# Side-chain changes in a minibinder against proline-rich protein 1-like

The target is proline-rich protein 1-like from Chenopodioideae, and the sequence here may be a single domain of it. All structures and binding effects below come from computation rather than measurement.

Target sequence: MARSHMFLATILVLAFLGFANSAKTKINFSRVNTTRTTQEPIVAITIQGTIFCVSYDGDEWIPMKGAFARVSCLRFLVESTKTNENGYFSITLPPKRYIDCKVFLDRPADGDDCNVPTNTNKGLAGVPFTNPTHQPDNSIVYSVGPFVFNPSLLDPM

Starting design: MKYTKKEKKLIKKAKSVQKKLIKLYKKNEENGPDDPKEDKKYVKKNFKYAKELNKLLKELKKEQQ

Folding the sequences together gives this model.
């Protein structure tokens, strides 16, 4: 199931939430509006997630550096990005209307034996942009994954 | 001799599918993901080949138990 490495992705999301409280308080003092401003413009859209390799014995998920995630939208957008050393990836998009967008597990890191993509958390089917988290800085975040590669099972153990 | 005949057949099929995946990734790397229509084809092929590869590797693992 979940391993200690997935904890790092959770911490990053919580850090964003902690930042928000101070900014929201200042905004309330400087503006006079009758209600929460649902008309405030969204300034950015961030897609984030993690990619892991299943350990050779199947007991652990190990963060994968240099693996690829992909965002694909109808007509207008294809973006690809690599994970960092903690298996984390992030793509920030300008705030416009994207149609039928999905986030996919893409290809493995170059030369990595952990190279069999799986449909864990819909990595192969694609995760639609749903359930956004609104940030105090008026950005929104879509969190996906973890996505997972398996090692090749052709090597005799 | 470490592999049975059934295991050898599964390995051969799995290697064939994996070659298709490697070729798919290499072509995408060279051409880039500029065209959403071609990207949709790439994603569908990735899913198709990965699904088949995972199926074959699962069957191989069962055969080795």
């Amino acid at each position: 199931m979940a391993r200690s490495h997935m904890f790092l992705a959770t911490i990053l999301v919580l850090a964003f939430l902690g930042f928000a409280n101070s900014a929201k308080t200042k905004i309330n003092f400087s503006r006079v509006n009758t209600t929460r401003t649902t008309q405030e413009p969204i300034v950015a859209i961030t897609i984030q997630g993690t990619i892991f390799c299943v350990s050779y014995d199947g007991d652990e998920w190990i963060p994968m550096k240099g693996a690829f995630a992909r965002v694909s939208c109808l007509r207008f957008l294809v973006e690809s990005t690599k994970t960092n050393e903690n298996g984390y990836f992030s793509i920030t998009l300008p705030p416009k209307r994207y149609i039928d967008c999905k986030v996919f597990l893409d290809r493995p890191a170059d030369g990595d034996d952990c190279n069999v993509p799986t449909n864990t958390n819909k990595g192969l089917a694609g995760v639609p942009f749903t359930n956004p988290t609104h940030q105090p800085d008026n950005s929104i975040v879509y969190s996906v994954g973890p996505f997972v590669f398996n090692p090749s099972l052709l090597d005799p153990m | 001799m470490k592999y049975t005949k059934k295991e050898k057949k599964l390995i051969k099929k799995a290697k064939s599918v994996q070659k298709k995946l490697i070729k798919l990734y290499k072509k995408n790397e060279e051409n880039g993901p500029d065209d959403p229509k071609e990207d949709k084809k790439y994603v569908k092929k990735n899913f198709k080949y990965a699904k088949e590869l995972n199926k074959l590797l699962k069957e191989l693992k069962k055969e080795q138990q």

The 65-residue binder lays two helices against the target. On helix 1, A14 rests on target L154, Q18 hydrogen-bonds to target N115, and Y25 lies against target R107 and P108. Binder N28 hydrogen-bonds to target R70, while E29 forms a salt bridge with target R107. In the connecting loop, P33 meets target V78.

Helix 2 begins with P36 against target R75. Binder D39 and Y42 engage a polar patch made of target R70, S72 and D106. Further along, binder V43, F47, A50, L53 and L57 cover a mostly nonpolar strip that includes target F104, V116, P117, L124 and L154, and binder N54 hydrogen-bonds to the backbone of target P117.

Each design is made from, and compared with, the best so far, called the template. The starting design is the first template.

## 1. E29H, P33Q, F47I, A50V

With E29H, P33Q, F47I and A50V together, the design is predicted to bind far worse. It has no reliable placement on the target, so its new contacts are unknown. The changes remove the acid paired with target R107 and the ring lying on target L124, among other things, but the blame cannot be apportioned.

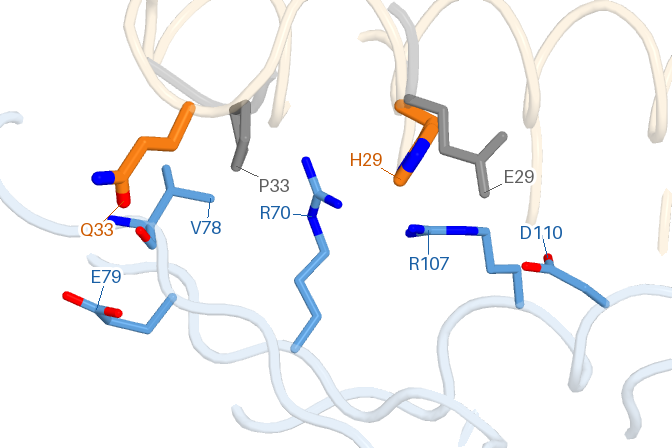
P33Q and E29H are laid onto the template's pose near target R70, V78 and R107, with old side chains gray, new ones orange and target residues blue. The close-ups each come from a single predicted structure, whose polar contacts are dashed; the discussion ignores those that don't recur across predictions.

## 2. K61T

K61T alone ranks far worse. The lysine, near the end of helix 2, has no lasting contact with the target, and threonine only grazes target L153. These contacts do not explain the loss, though threonine's lower preference for helices may contribute.

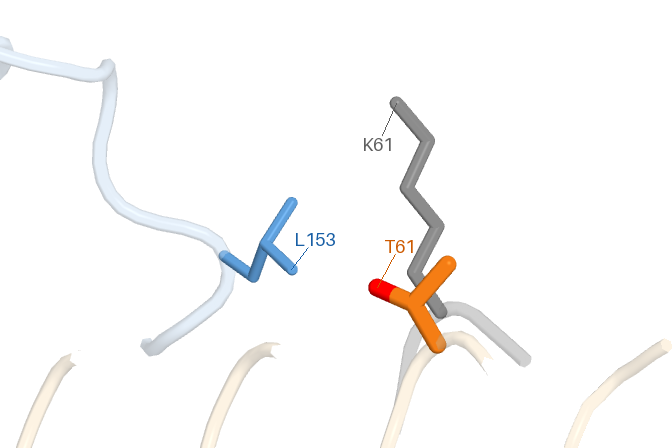
K61T is shown beside target L153.

## 3. I11W

I11W is expected to give a weaker binder. On helix 1, isoleucine just brushes target L154, whereas tryptophan spreads over target L153, D155 and P156. Meanwhile, binder L57 loses its contact with target L154. The bulky ring may gain its surface by disturbing an existing fit.

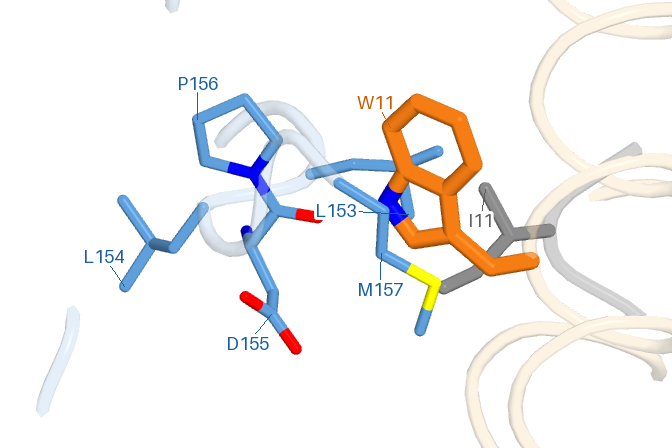
I11W appears with the target segment from L153 to M157.

## 4. Y25F

The change Y25F is predicted to impair binding. Phenylalanine keeps this helix 1 position against target R107 and P108 and adds target P117. Hydrogen bonds also appear from binder Q18 to target S152, and from binder Y42 and N46 to the backbone of target D106. The tyrosine hydroxyl seems to matter, although the contacts do not show why.

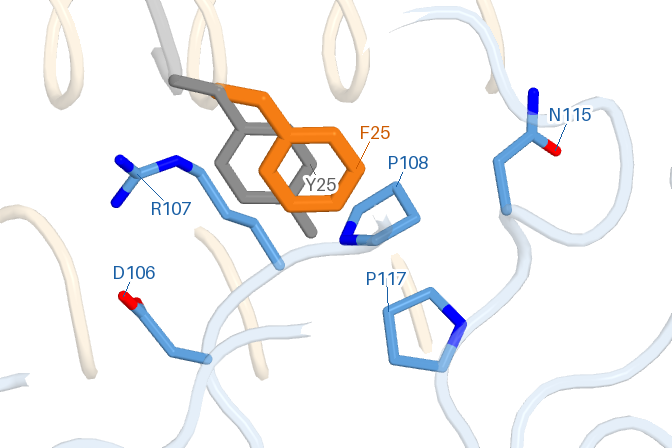
Y25F is shown among target D106, R107, P108 and P117.

## 5. Y3V, P36Y, Y42D, F47S

Combining Y3V, P36Y, Y42D and F47S brings a large predicted loss. No dependable complex emerges. Two aromatic contacts leave helix 2, and Y42D puts an acid where tyrosine hydrogen-bonds to the acidic target D106. Repulsion and lost packing are both plausible, but neither is isolated here.

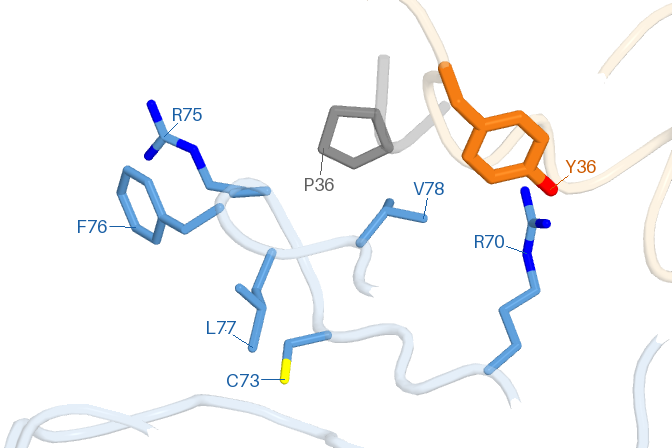
P36Y is overlaid on the template's pose near target R75, F76 and V78.

## 6. P36W, D39L, N46K, A50D

The design carrying P36W, D39L, N46K and A50D ranks far worse. Its position on the target is uncertain. Leucine cannot replace the salt bridge from binder D39 to target R70, and A50D would bring a charge against nonpolar target P117 and L124. Either could be costly, as could the other two changes.

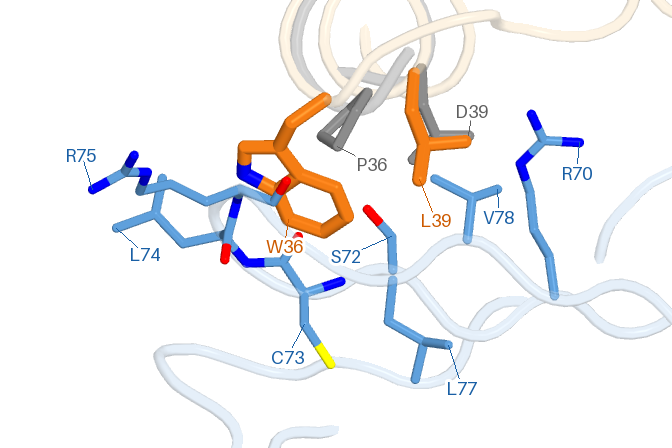
D39L and P36W are placed on the template's pose beside target R70, S72, R75 and V78.

## 7. Y25I

With Y25I, the design is expected to be a much weaker binder. Tyrosine offers a broad ring to target R107 and P108, while the isoleucine version cannot be placed with confidence. Flat rings pack well against arginine and proline, and a short, branched side chain probably substitutes poorly. Like phenylalanine, it also lacks the hydroxyl.

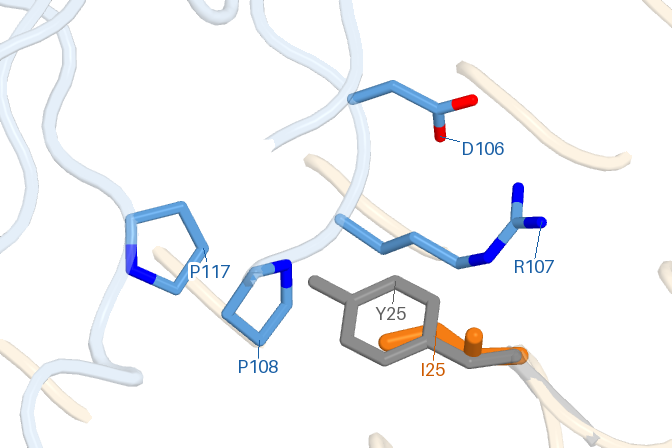
Y25I is superimposed on the template's pose by target R107 and P108.

## 8. E29W

E29W is predicted to impair binding severely. Glutamate, late in helix 1, makes a salt bridge with target R107 despite sitting near the like charge of target D110. Tryptophan lies against both residues and target F68, but offers no charge. The ion pair appears to be worth more than the added surface.

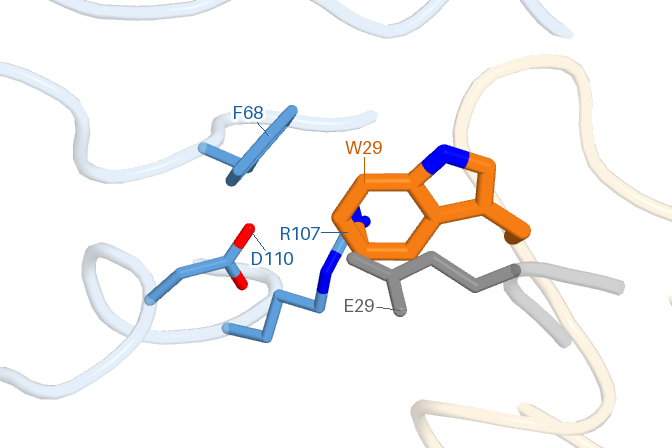
E29W is shown with target F68, R107 and D110.

## 9. F47S

On its own, F47S produces a large predicted loss. In the middle of helix 2, phenylalanine covers target N119, L124 and A125, whereas serine scarcely reaches L124. A small polar side chain probably leaves this patch uncovered.

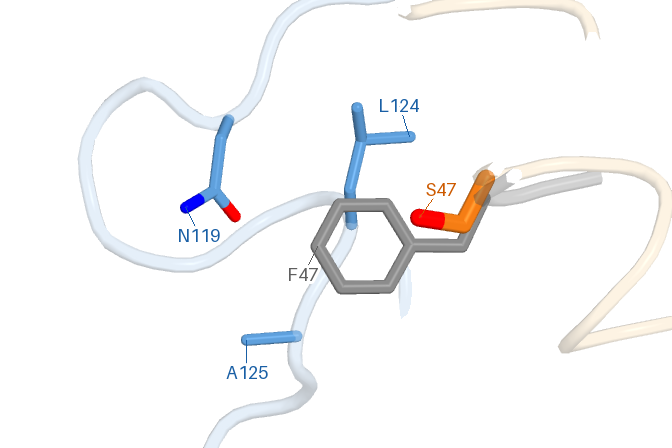
F47S is drawn opposite target N119, L124 and A125.

## 10. Y42N

The Y42N design is predicted to bind far worse. Tyrosine on helix 2 rests against target R70 and D106 and hydrogen-bonds to the latter. With asparagine, no trustworthy arrangement is found. Its amide can form hydrogen bonds, but likely lacks the reach and surface to do both jobs.

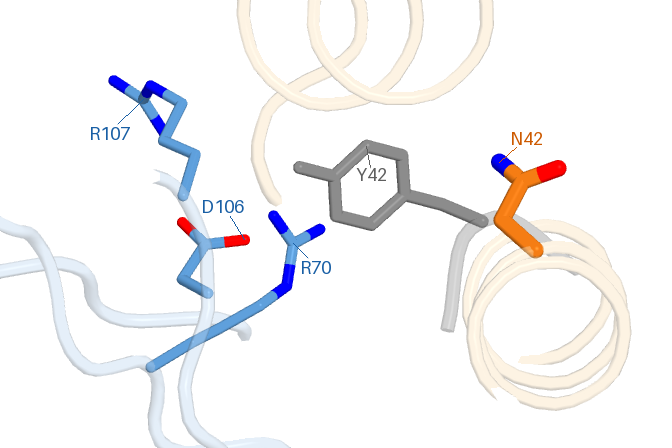
Y42N appears beside target R70, D106 and R107.

## 11. F47L

F47L ranks far worse than the template. Leucine holds on to target L124 but gives up target N119 and A125. Elsewhere, binder Q18 and L21 gain contacts with target L154 and P117, respectively, and binder P36 leaves target R75. Taken with F47S, this suggests that nonpolar character is insufficient and that the patch needs the ring's size and shape.

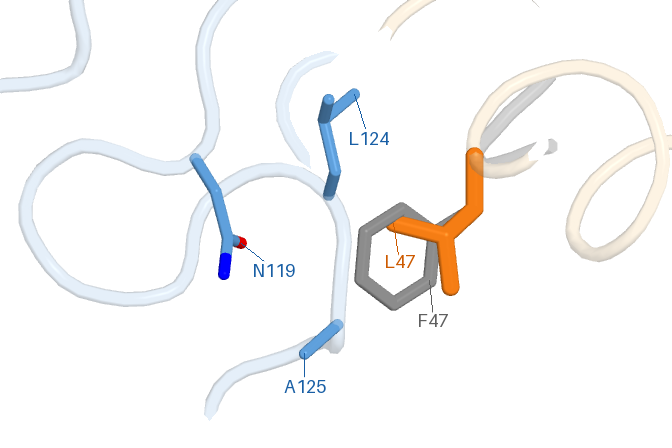
F47L is shown facing target N119, L124 and A125.

## 12. D39E

D39E is predicted to improve binding. Early in helix 2, glutamate preserves aspartate's salt bridge to target R70, hydrogen bond to target S72 and contact with target V78, and it also packs against S72. Binder P33 now rests on target F76, while binder P36 loses target R75. The extra methylene may let the acid fit more snugly while keeping its polar partners. This design replaces the starting design as the template.

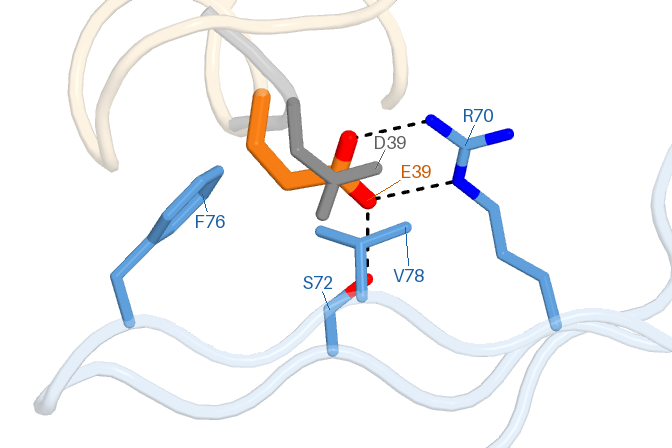
D39E is shown among target R70, S72, F76 and V78.

## 13. K15V, D35Y, Y42W, F47A

Together, K15V, D35Y, Y42W and F47A are expected to make a much weaker binder. How it sits is unresolved. In the template, binder K15 lies along target L154 and M157, and Y42 and F47 supply the aromatic contacts of helix 2. The earlier single changes make F47A a reasonable suspect, without clearing the others.

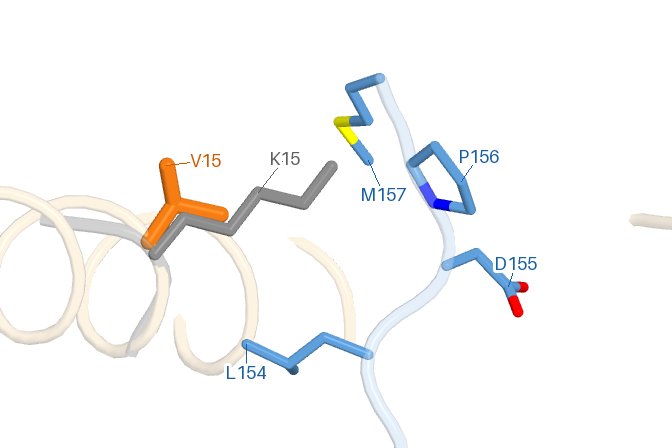
K15V is laid onto the template's pose near target L154 and M157.

## 14. P33A, E39A, A50K, L53I

A large predicted loss follows P33A, E39A, A50K and L53I. There is no reliable complex to inspect. E39A removes the acid that engages target R70 and S72, and A50K puts a long, charged side chain where alanine fits against target P117 and L124. Both are possible causes, and the four effects cannot be separated.

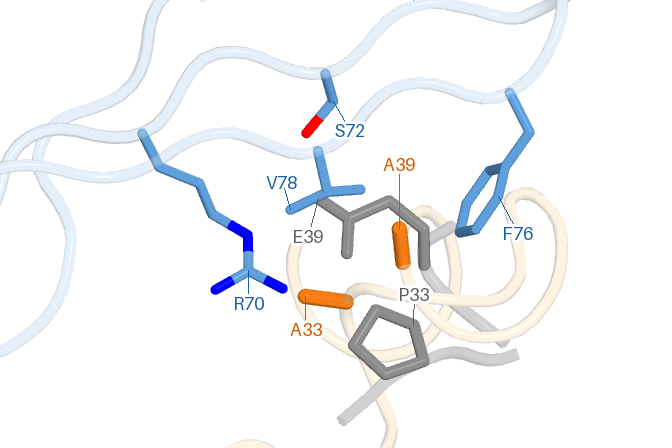
E39A and P33A are overlaid on the template's pose with target R70, S72, F76 and V78.

## 15. V43L

V43L ranks about the same as the template. Valine and leucine both rest on target F104 from helix 2, so this nonpolar contact seems to accept a slightly larger side chain without benefit. The template keeps valine.

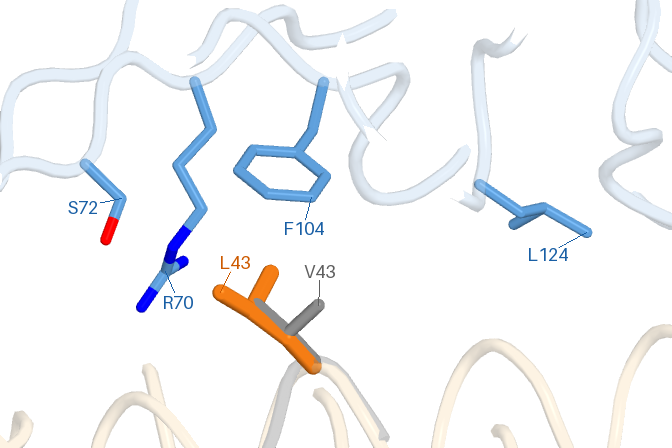
V43L is shown near target F104 and L124.

## 16. Y25F

Y25F, now made on the template containing D39E, is predicted to bind far worse. Tyrosine lies on target R107 and P108 as before, but this time the phenylalanine version has no dependable placement. The loss in both backgrounds supports a role for the hydroxyl, though that role remains unexplained.

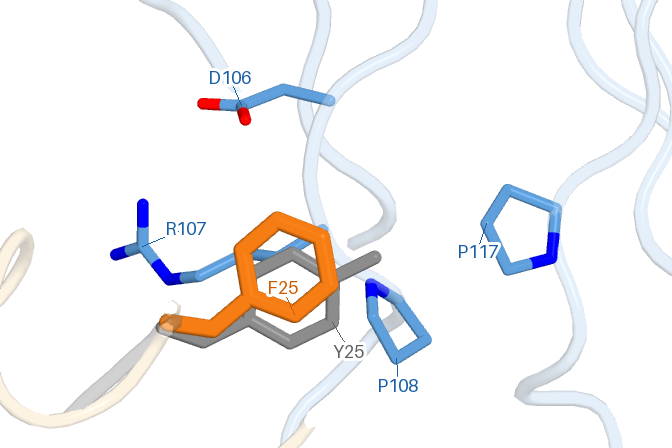
Y25F is placed on the template's pose beside target D106, R107, P108 and P117.

## 17. Q18R, P33S, D35S, K51E

The combination of Q18R, P33S, D35S and K51E gives a predicted gain. On helix 1, glutamine's hydrogen bond to target N115 gives way to one from arginine to target S152, along with packing against target L154. Arginine's long stem and polar tip plausibly suit these neighbouring nonpolar and polar groups.

In the binder's loop, P33 rests on target F76, whereas S33 only skims it and target R70. Binder position 35 brushes target F76 both before and after, and binder E39 now settles against that ring. Binder position 51 has no persistent target contact in either form. Q18R makes the most visible new contacts, but no single change can be credited. All four carry forward into the new template.

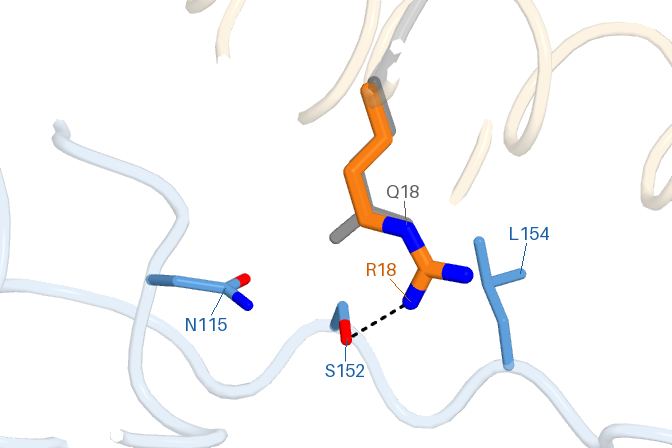
Q18R is shown with target N115, S152 and L154.

## 18. K2Y, R18Y, F47M, A50D

With K2Y, R18Y, F47M and A50D, the design ranks far worse. It cannot be positioned reliably. Binder K2 has no regular target partner, but the other changes remove the arginine at target S152, take the ring off target L124 and introduce an acid by target P117. Their individual costs are unknown.

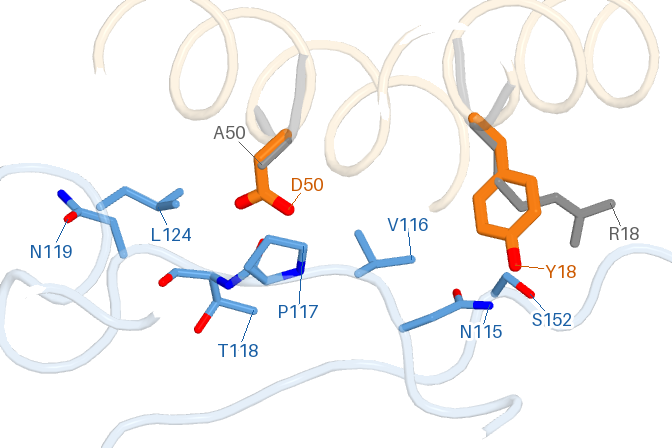
R18Y and A50D are superimposed on the template's pose near target N115, P117, L124 and S152.

## 19. L21S, Y25R, D34N, K61I

L21S, Y25R, D34N and K61I together are predicted to impair binding greatly. Tyrosine's packing on target R107 and P108 is replaced by glancing contacts from arginine to target D106, N115 and P117. Binder positions 21 and 61 lose faint contacts, and the light touch of position 34 shifts from target F76 to R70. Binder N28 also loses its hydrogen bond to target R70, and binder E39 its packing on target S72 and F76. The set appears to loosen the interface beyond the changed positions.

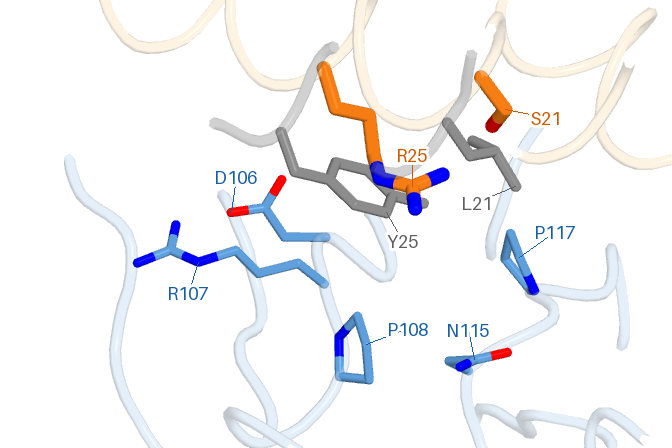
Y25R and L21S are shown with target D106, R107, P108, N115 and P117.

## The best design

Design 17 is the best overall and ranks far better than the start. It carries D39E together with Q18R, P33S, D35S and K51E, and its interface is predicted with confidence.

Final sequence: MKYTKKEKKLIKKAKSVRKKLIKLYKKNEENGSDSPKEEKKYVKKNFKYAEELNKLLKELKKEQQ

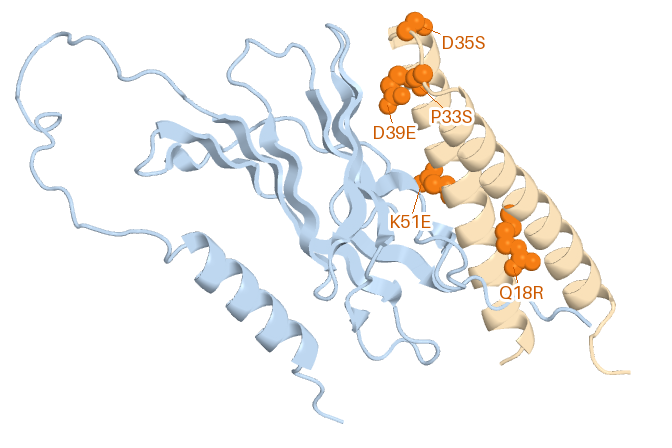
The whole final complex shows the target in pale blue and the binder in pale orange, with side chains that differ from the start as orange spheres.

## What this target wants from a binder

The predictions favor three aromatic side chains on the binder: tyrosine at 25 against target R107 and P108, tyrosine at 42 against target R70 and D106, and phenylalanine at 47 over target N119, L124 and A125. They also favor acids facing the target's arginines, with glutamate at 29 for R107 and glutamate in preference to aspartate at 39 for R70.

Around these, the best design keeps nonpolar side chains at binder positions 14, 43, 50, 53 and 57, with valine or leucine serving about equally at 43. Its asparagines at 28 and 54 supply hydrogen bonds. Arginine at 18, reaching target S152 and L154, is favored only as part of a group of changes. Alanine looks the safest choice at 50, although every larger replacement there comes with other changes.

The predictions argue against trimming the three aromatic side chains, even as mildly as Y25F or F47L, and against giving up a salt bridge for bulk. They also disfavor tryptophan at binder position 11 and threonine at 61. Added contact alone is a poor guide, and the predicted gains come in designs that keep the rings and charge pairs in place.